User: An exposed phenylalanine sits on a strand of my target, a bacterial DUF2190 family protein, and a helical minibinder is modelled against that face.

Target: MAYEYDGDVIQYTPATGVAAGEAVVVGSIVGVASRPIAANELGNLNVEGIFSITAPAGVIAQGSKVYLYQGQAVTGSTGTAMGFAAKAKASGDATVSVLLVPGA

Starting binder: SSKGLKMLEAIKDELRENLKGFFKFVLKMMGLGELIGEIDFDELFDDAVEEAKEIIEEEDDFEDEEDIEDLIFQLFAKRFFKKVKALKKKKQ

Backbone model:
């Protein structure tokens, strides 16, 4: 049986543990773990879909391009492109809803 | 639940237009603007709503309209990416 990908999940073996909901850089893309992944164990990262990602204080307009930098979703071009803000983020919100787009 | 279905009907028309606009924008930003005419966004929305209705009927944990919006947004996004991938395969 040939190996098949849907393109919305990739397999990933982290060197250190990954928490549920944590965003992780893999090469040039960003994935989000739906469940915890123990260090050195095979798990899955979502690379498409809408996820709530930790973000620093500040406003992010809906549709802004978002990058993962130091574990947080930020605007500007620093970090790894992850997708677009699915909703506007108020300055006091601790997270932003991000539509993950592989190769964004 | 009947409460969840009522909330869905209250927001459905505005949500349709918002989701269509946002995902057309996403296609343009992906460099795939030519696919906009090949995707029936109303069909994606209608199908996402039908799936959402099944989930809403079976659960009582939808507190407000935002919960319903988030559900439909996620279901729409799933169908959107599936359609885009199918169209990209046809063009290779």
């Amino acid at each position: 049986m040939a190996y098949e990908y849907d393109g919305d999940v990739i397999q990933y073996t982290p060197a250190t543990g990954v928490a549920a909901g944590e965003a992780v850089v893999v090469g040039s893309i960003v994935g989000v773990a739906s469940r915890p992944i123990a260090a050195n164990e095979l798990g899955n990262l979502n690379v498409e879909g809408i996820f709530s990602i930790t973000a620093p204080a500040g406003v992010i307009a809906q549709g802004s391009k978002v990058y993962l930098y130091q574990g947080q979703a930020v605007t500007g071009s620093t970090g790894t492109a992850m997708g677009f803000a699915a909703k506007a983020k108020a300055s006091g919100d601790a997270t932003v809803s991000v539509l993950l787009v592989p190769g964004a | 639940s009947s409460k969840g279905l009522k909330m869905l009907e209250a927001i459905k028309d505005e949500l349709r237009e918002n989701l269509k606009g946002f995902f057309k924008f996403v296609l343009k930003m992906m460099g795939l603007g030519e696919l906009i005419g090949e995707i029936d966004f109303d069909e994606l929305f209608d199908d996402a709503v039908e799936e959402a209705k099944e989930i809403i009927e079976e659960e009582d944990d939808f507190e407000d309209e935002e919960d319903i919006e988030d559900l439909i947004f996620q279901l729409f996004a799933k169908r959107f990416f599936k359609k885009v991938k199918a169209l990209k395969k046809k063009k290779q």

Advisor: The binder meets this face with helices 1 and 4. All structures and binding outcomes here are predictions, with no measured affinity behind them.

User: In helix 1, the binder's F25 rests against target G63. After F25Y, is predicted binding more or less avid?

Advisor: More avid, it seems. Y25 keeps that contact and adds a hydrogen bond to the G63 backbone, probably through its hydroxyl, which may explain the gain. F25Y enters the baseline, the best design so far.

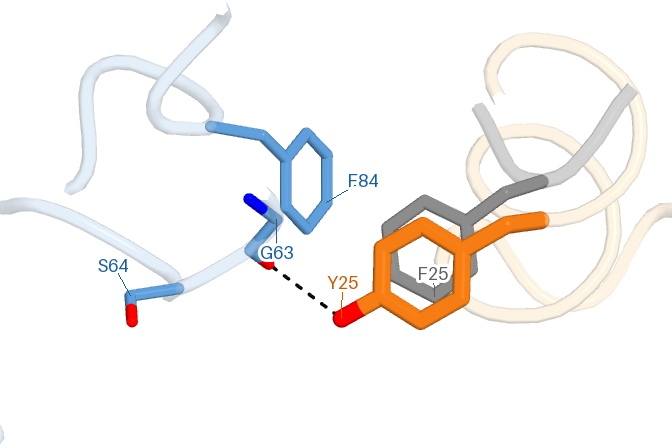
F25Y near target G63, S64 and F84, with the old side chain gray, the new one orange and target residues blue. Throughout, dashed lines are the polar contacts of just the one model drawn; the description keeps to bonds found in a majority of the models.

User: Binder F81, in helix 4, lies against target E48, L99 and V101. Judge F81L: does binding drop?

Advisor: Yes, it is predicted to drop, so F81 stays. Leucine loses target L99, presumably for lack of reach, and a new contact between binder M30 and target F84 does not compensate.

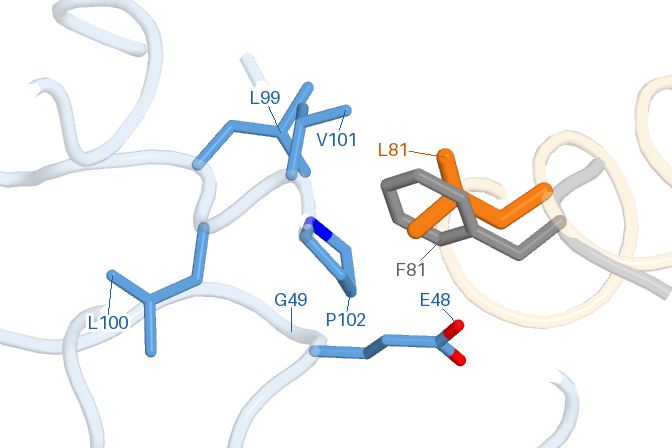
F81L beside target E48, L99 and V101.

User: Binder D70, also in helix 4, forms a salt bridge with target K87. Summarise the consequence of D70Y.

Advisor: Reduced binding, by prediction. Y70 lies against target I50 and hydrogen-bonds to its backbone, while binder E69 pairs with K87. A bulky ring may be a poor trade for a small polar partner to that lysine. D70 stays.

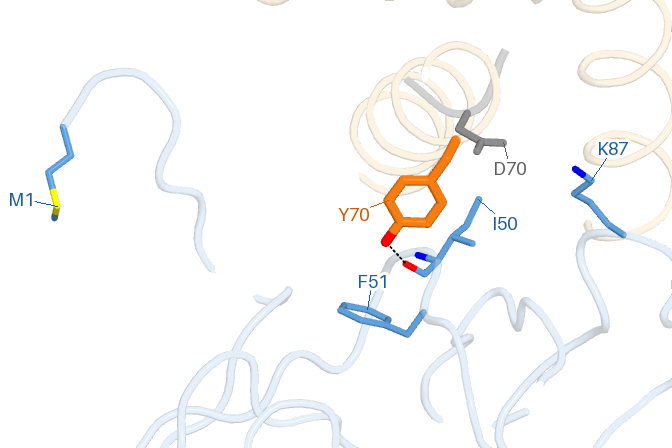
D70Y with target I50 and K87.

User: Back to binder F81 and its contacts with target E48, L99 and V101. How should F81I rank against the baseline?

Advisor: Far below it in predicted binding. Isoleucine keeps only E48, and the binder shifts, with its M30 meeting target F84. A short, β-branched side chain apparently cannot span this hydrophobic patch, so F81 remains.

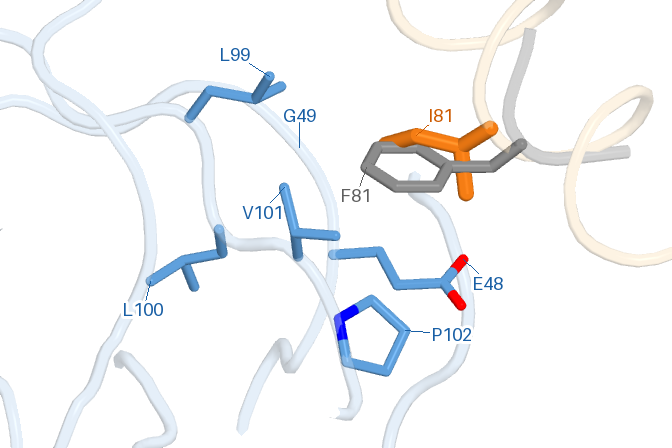
F81I near target E48, L99 and V101.

User: In helix 1, binder F22 contacts target Q62, A85, A86 and L99, and V26 touches F84 and L99. In helix 4, binder K85 pairs with target E48. After F22M, V26A and K85Y together, is binding more or less avid?

Advisor: Far less avid, the predictions suggest, and the binder has no reliable placement. Reduced hydrophobic bulk and a lost charge pair could both matter, but no substitution can be blamed alone. None is kept.

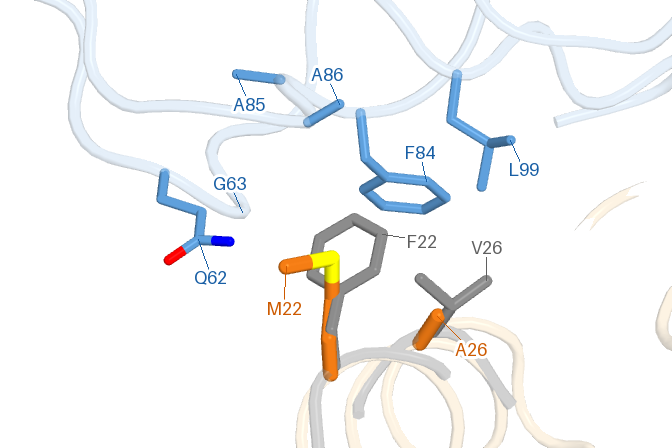
F22M and V26A, laid onto the earlier design's pose, near target Q62, F84, A85, A86 and L99.

User: Binder D67, in helix 4, makes no lasting contact with the target. Judge D67L: does binding drop?

Advisor: No, predicted binding holds about steady. Leucine finds no stable partner either, so its hydrophobic surface probably goes unused. The baseline keeps D67.

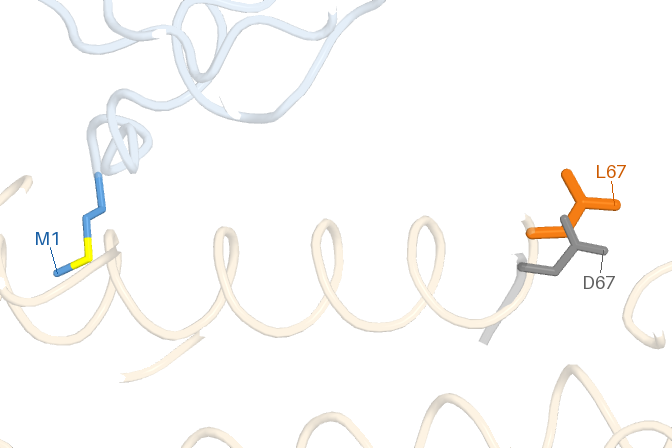
D67L with target M1.

User: Binder E14, in helix 1, has no persistent target contact. What is the consequence of E14P?

Advisor: Enhanced binding is predicted, and E14P joins the baseline. P14 has no steady contact either, so the interface does not explain the gain. Proline usually disrupts helices, which makes this a poor result to generalise from.

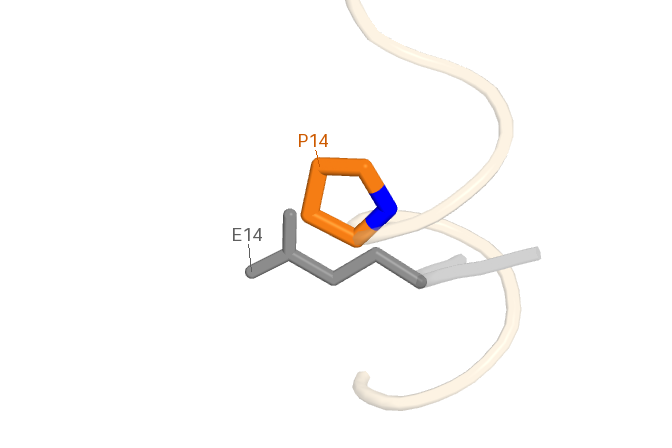
E14P, with no target residue close enough to draw.

User: With P14 in place, binder F81 still touches target E48, L99 and V101. Where does F81L rank against this baseline?

Advisor: Far below, as modelled. Leucine again loses L99, despite added contacts from binder M30 to target F84 and binder K85 to target E48. The ring's reach seems important, and F81 stays.

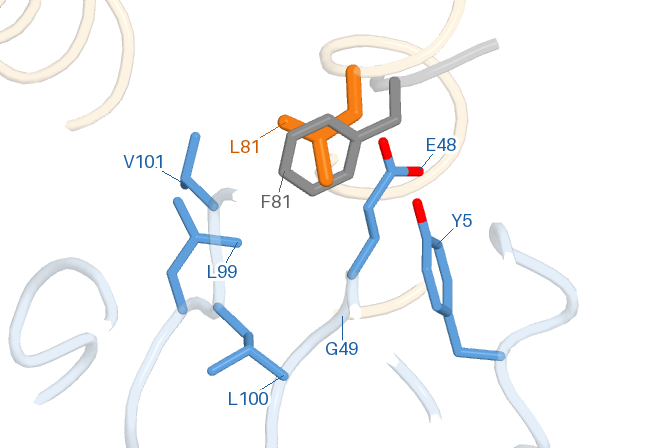
F81L among target Y5, E48, L99 and V101.

User: Binder M29, in helix 1, leans on target F84. After M29W, is binding more or less avid?

Advisor: Much less avid in the prediction. W29 still touches F84, so the contacts offer no clear cause. Perhaps a rigid indole fits less comfortably than flexible methionine. M29 is retained.

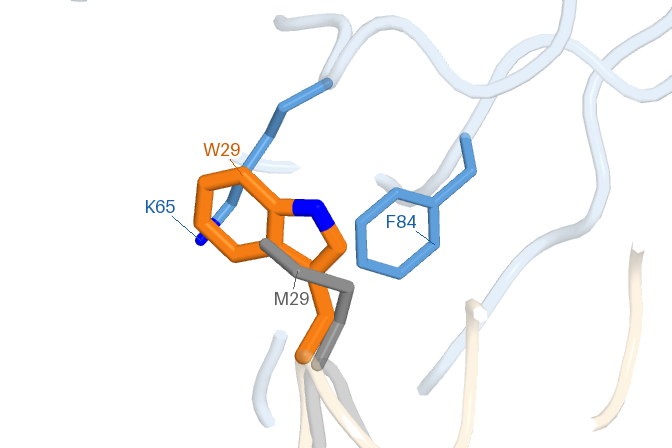
M29W beside target K65 and F84.

User: Binder Q74, in helix 4, presses on target I50 and hydrogen-bonds to its backbone. Judge Q74H: does binding drop?

Advisor: Yes, the predicted drop is large. Histidine only grazes I50, the hydrogen bond disappears, and binder A77 loses I50 too. Glutamine's flexible amide probably reaches the backbone in a way the ring cannot. Q74 stays.

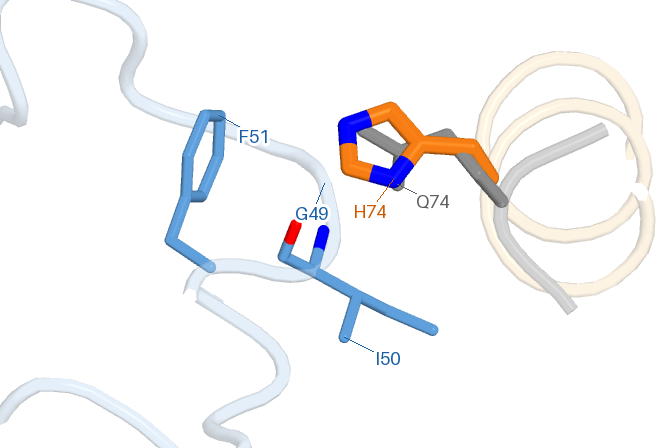
Q74H near target G49, I50 and F51.

User: Next door, binder F73 sits against target I50 and A86. Summarise the effect of F73M.

Advisor: Enhanced predicted binding. Methionine keeps those contacts and reaches target K87, although binder V26 loses target F84. A flexible chain may follow this surface better than a flat ring. F73M is carried forward.

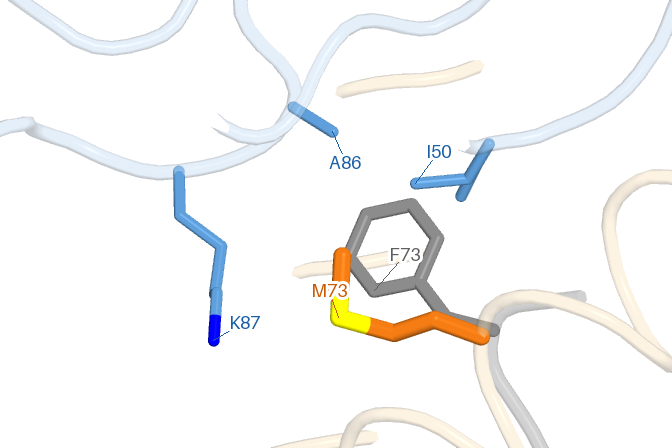
F73M with target I50, A86 and K87.

User: Binder L27, in helix 1, has no regular contact with the target. How does L27D rank?

Advisor: Below the baseline in computed binding, so L27 stays. D27 has no steady partner either, and binder V26 and M30 actually gain contact with target F84, M30 also with A104. That leaves the loss unexplained, though aspartate may destabilise the binder's helix or core.

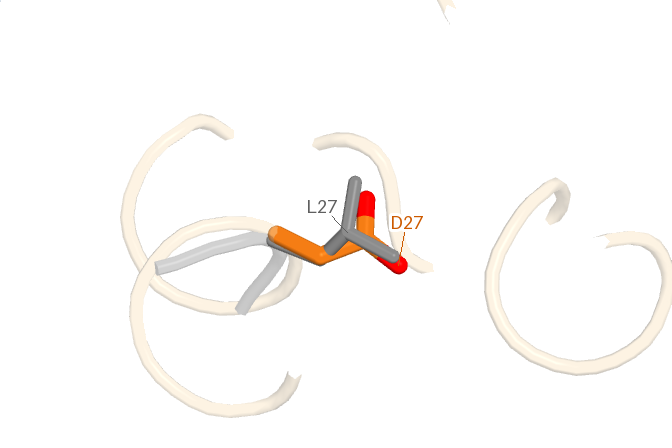
L27D, with no target residue within drawing range.

User: Binder F22 now touches target Q62, F84, A85, A86 and L99. In helix 4, binder A77 meets target I50, and K85 pairs with E48. After F22K, A77R and K85E, is binding more or less avid?

Advisor: Far less avid by prediction, with no dependable bound arrangement. Charges land on hydrophobic surfaces and a glutamate faces target E48. Any of these could hurt, but their effects cannot be separated. All are discarded.

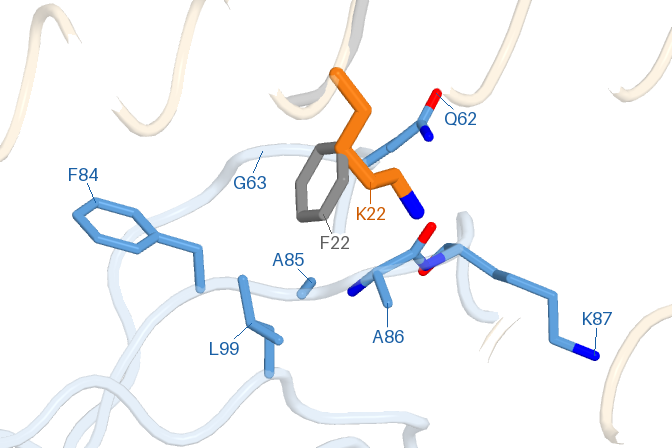
F22K, laid onto the earlier design's pose, near target Q62, F84, A85, A86 and L99.

User: Binder K12, in helix 1, lacks a stable target contact. Judge K12E: does binding drop?

Advisor: No, it is expected to stay about the same. E12 also has no lasting partner, so the charge reversal probably matters little to the target. The baseline is unchanged.

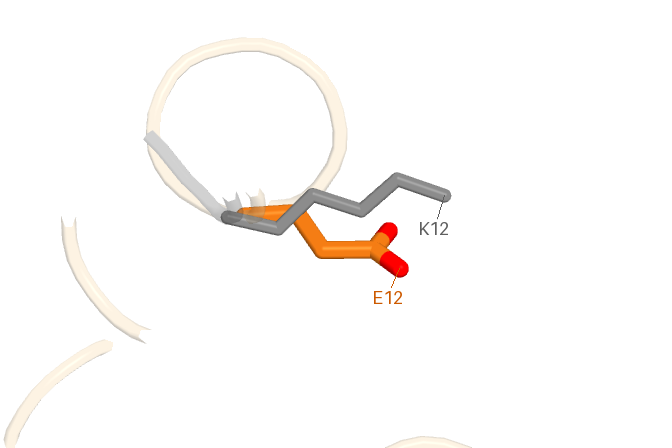
K12E, with no target residue near enough to show.

User: In helix 1, binder F23 touches target L99, and Y25 contacts G63 and hydrogen-bonds to its backbone. Binder F80, in helix 4, has no steady contact. Summarise the consequence of F23Y, Y25H and F80W together.

Advisor: Enhanced binding, as modelled, and all are adopted. Y23 keeps L99, H25 preserves the G63 contact and hydrogen bond, and W80 just brushes L99. Binder V26 and M30 gain target F84, while Q74 loses its packing against target I50. Fuller coverage of F84 may help, but no single substitution earns the credit.

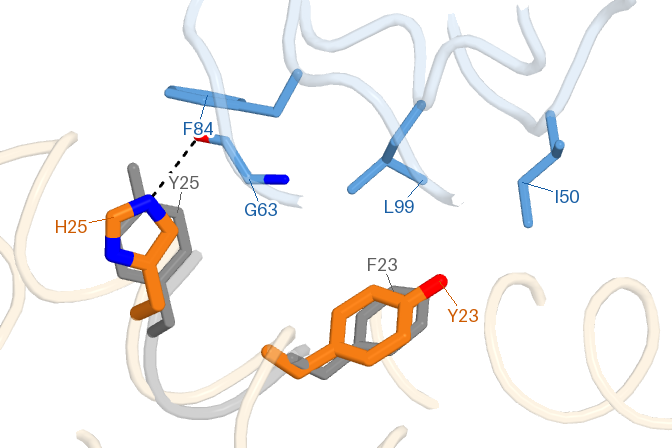
Y25H and F23Y with target I50, G63, F84 and L99.

User: Binder D70 still forms its salt bridge with target K87. How does D70N rank against the baseline?

Advisor: About level in predicted binding. Asparagine hydrogen-bonds to K87 instead, suggesting that a small polar partner is enough without the charge. D70 is retained.

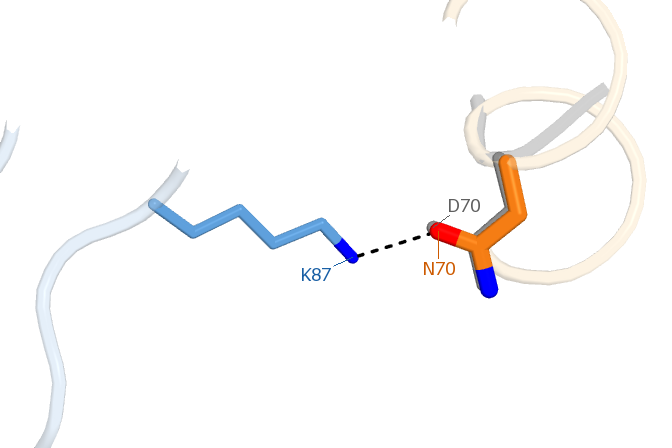
D70N with target K87.

User: Which design is best overall?

Advisor: The one carrying E14P, F23Y, F25H, F73M and F80W relative to the start. It is predicted to bind far better than the starting design, with a confidently modelled interface.

Final binder: SSKGLKMLEAIKDPLRENLKGFYKHVLKMMGLGELIGEIDFDELFDDAVEEAKEIIEEEDDFEDEEDIEDLIMQLFAKRWFKKVKALKKKKQ

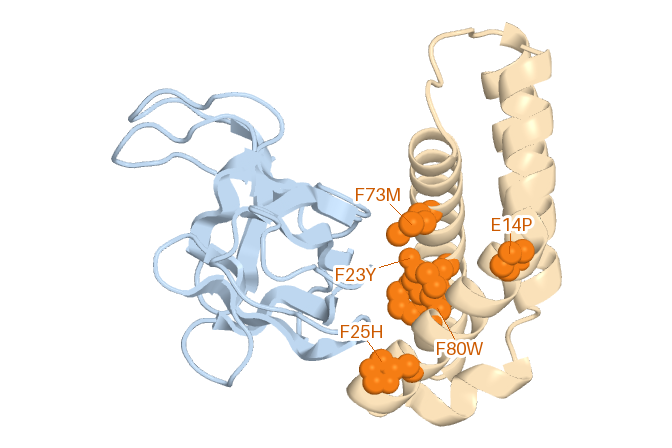
The whole final complex, with the target pale blue, the binder pale orange and side chains that differ from the start as orange spheres.

User: What does this target want from a binder?

Advisor: The predictions favor hydrophobic cover over target F84, L99 and V101, supplied by binder F22, Y23, V26, M29, M30 and F81. Position 81 does best with phenylalanine, and position 29 prefers methionine to tryptophan. F22 contacts a broad stretch of the site, though it is only ever changed alongside other residues. Over target I50, binder A77 sits with M73, which outperforms phenylalanine.

Polar partners complete the favored interface: tyrosine or histidine at binder position 25 for the target's G63 backbone, glutamine at 74 for its I50 backbone, and aspartate or asparagine at 70 for its K87. In the final model, binder E66 and E69 also pair with target K87, K85 with E48, and N18 with Q62.

The predictions argue against leucine or isoleucine at binder position 81, tryptophan at 29, tyrosine at 70, histidine at 74 and aspartate at 27. They also disfavor shrinking or charging several hydrophobic contact residues while giving up the salt bridge to target E48.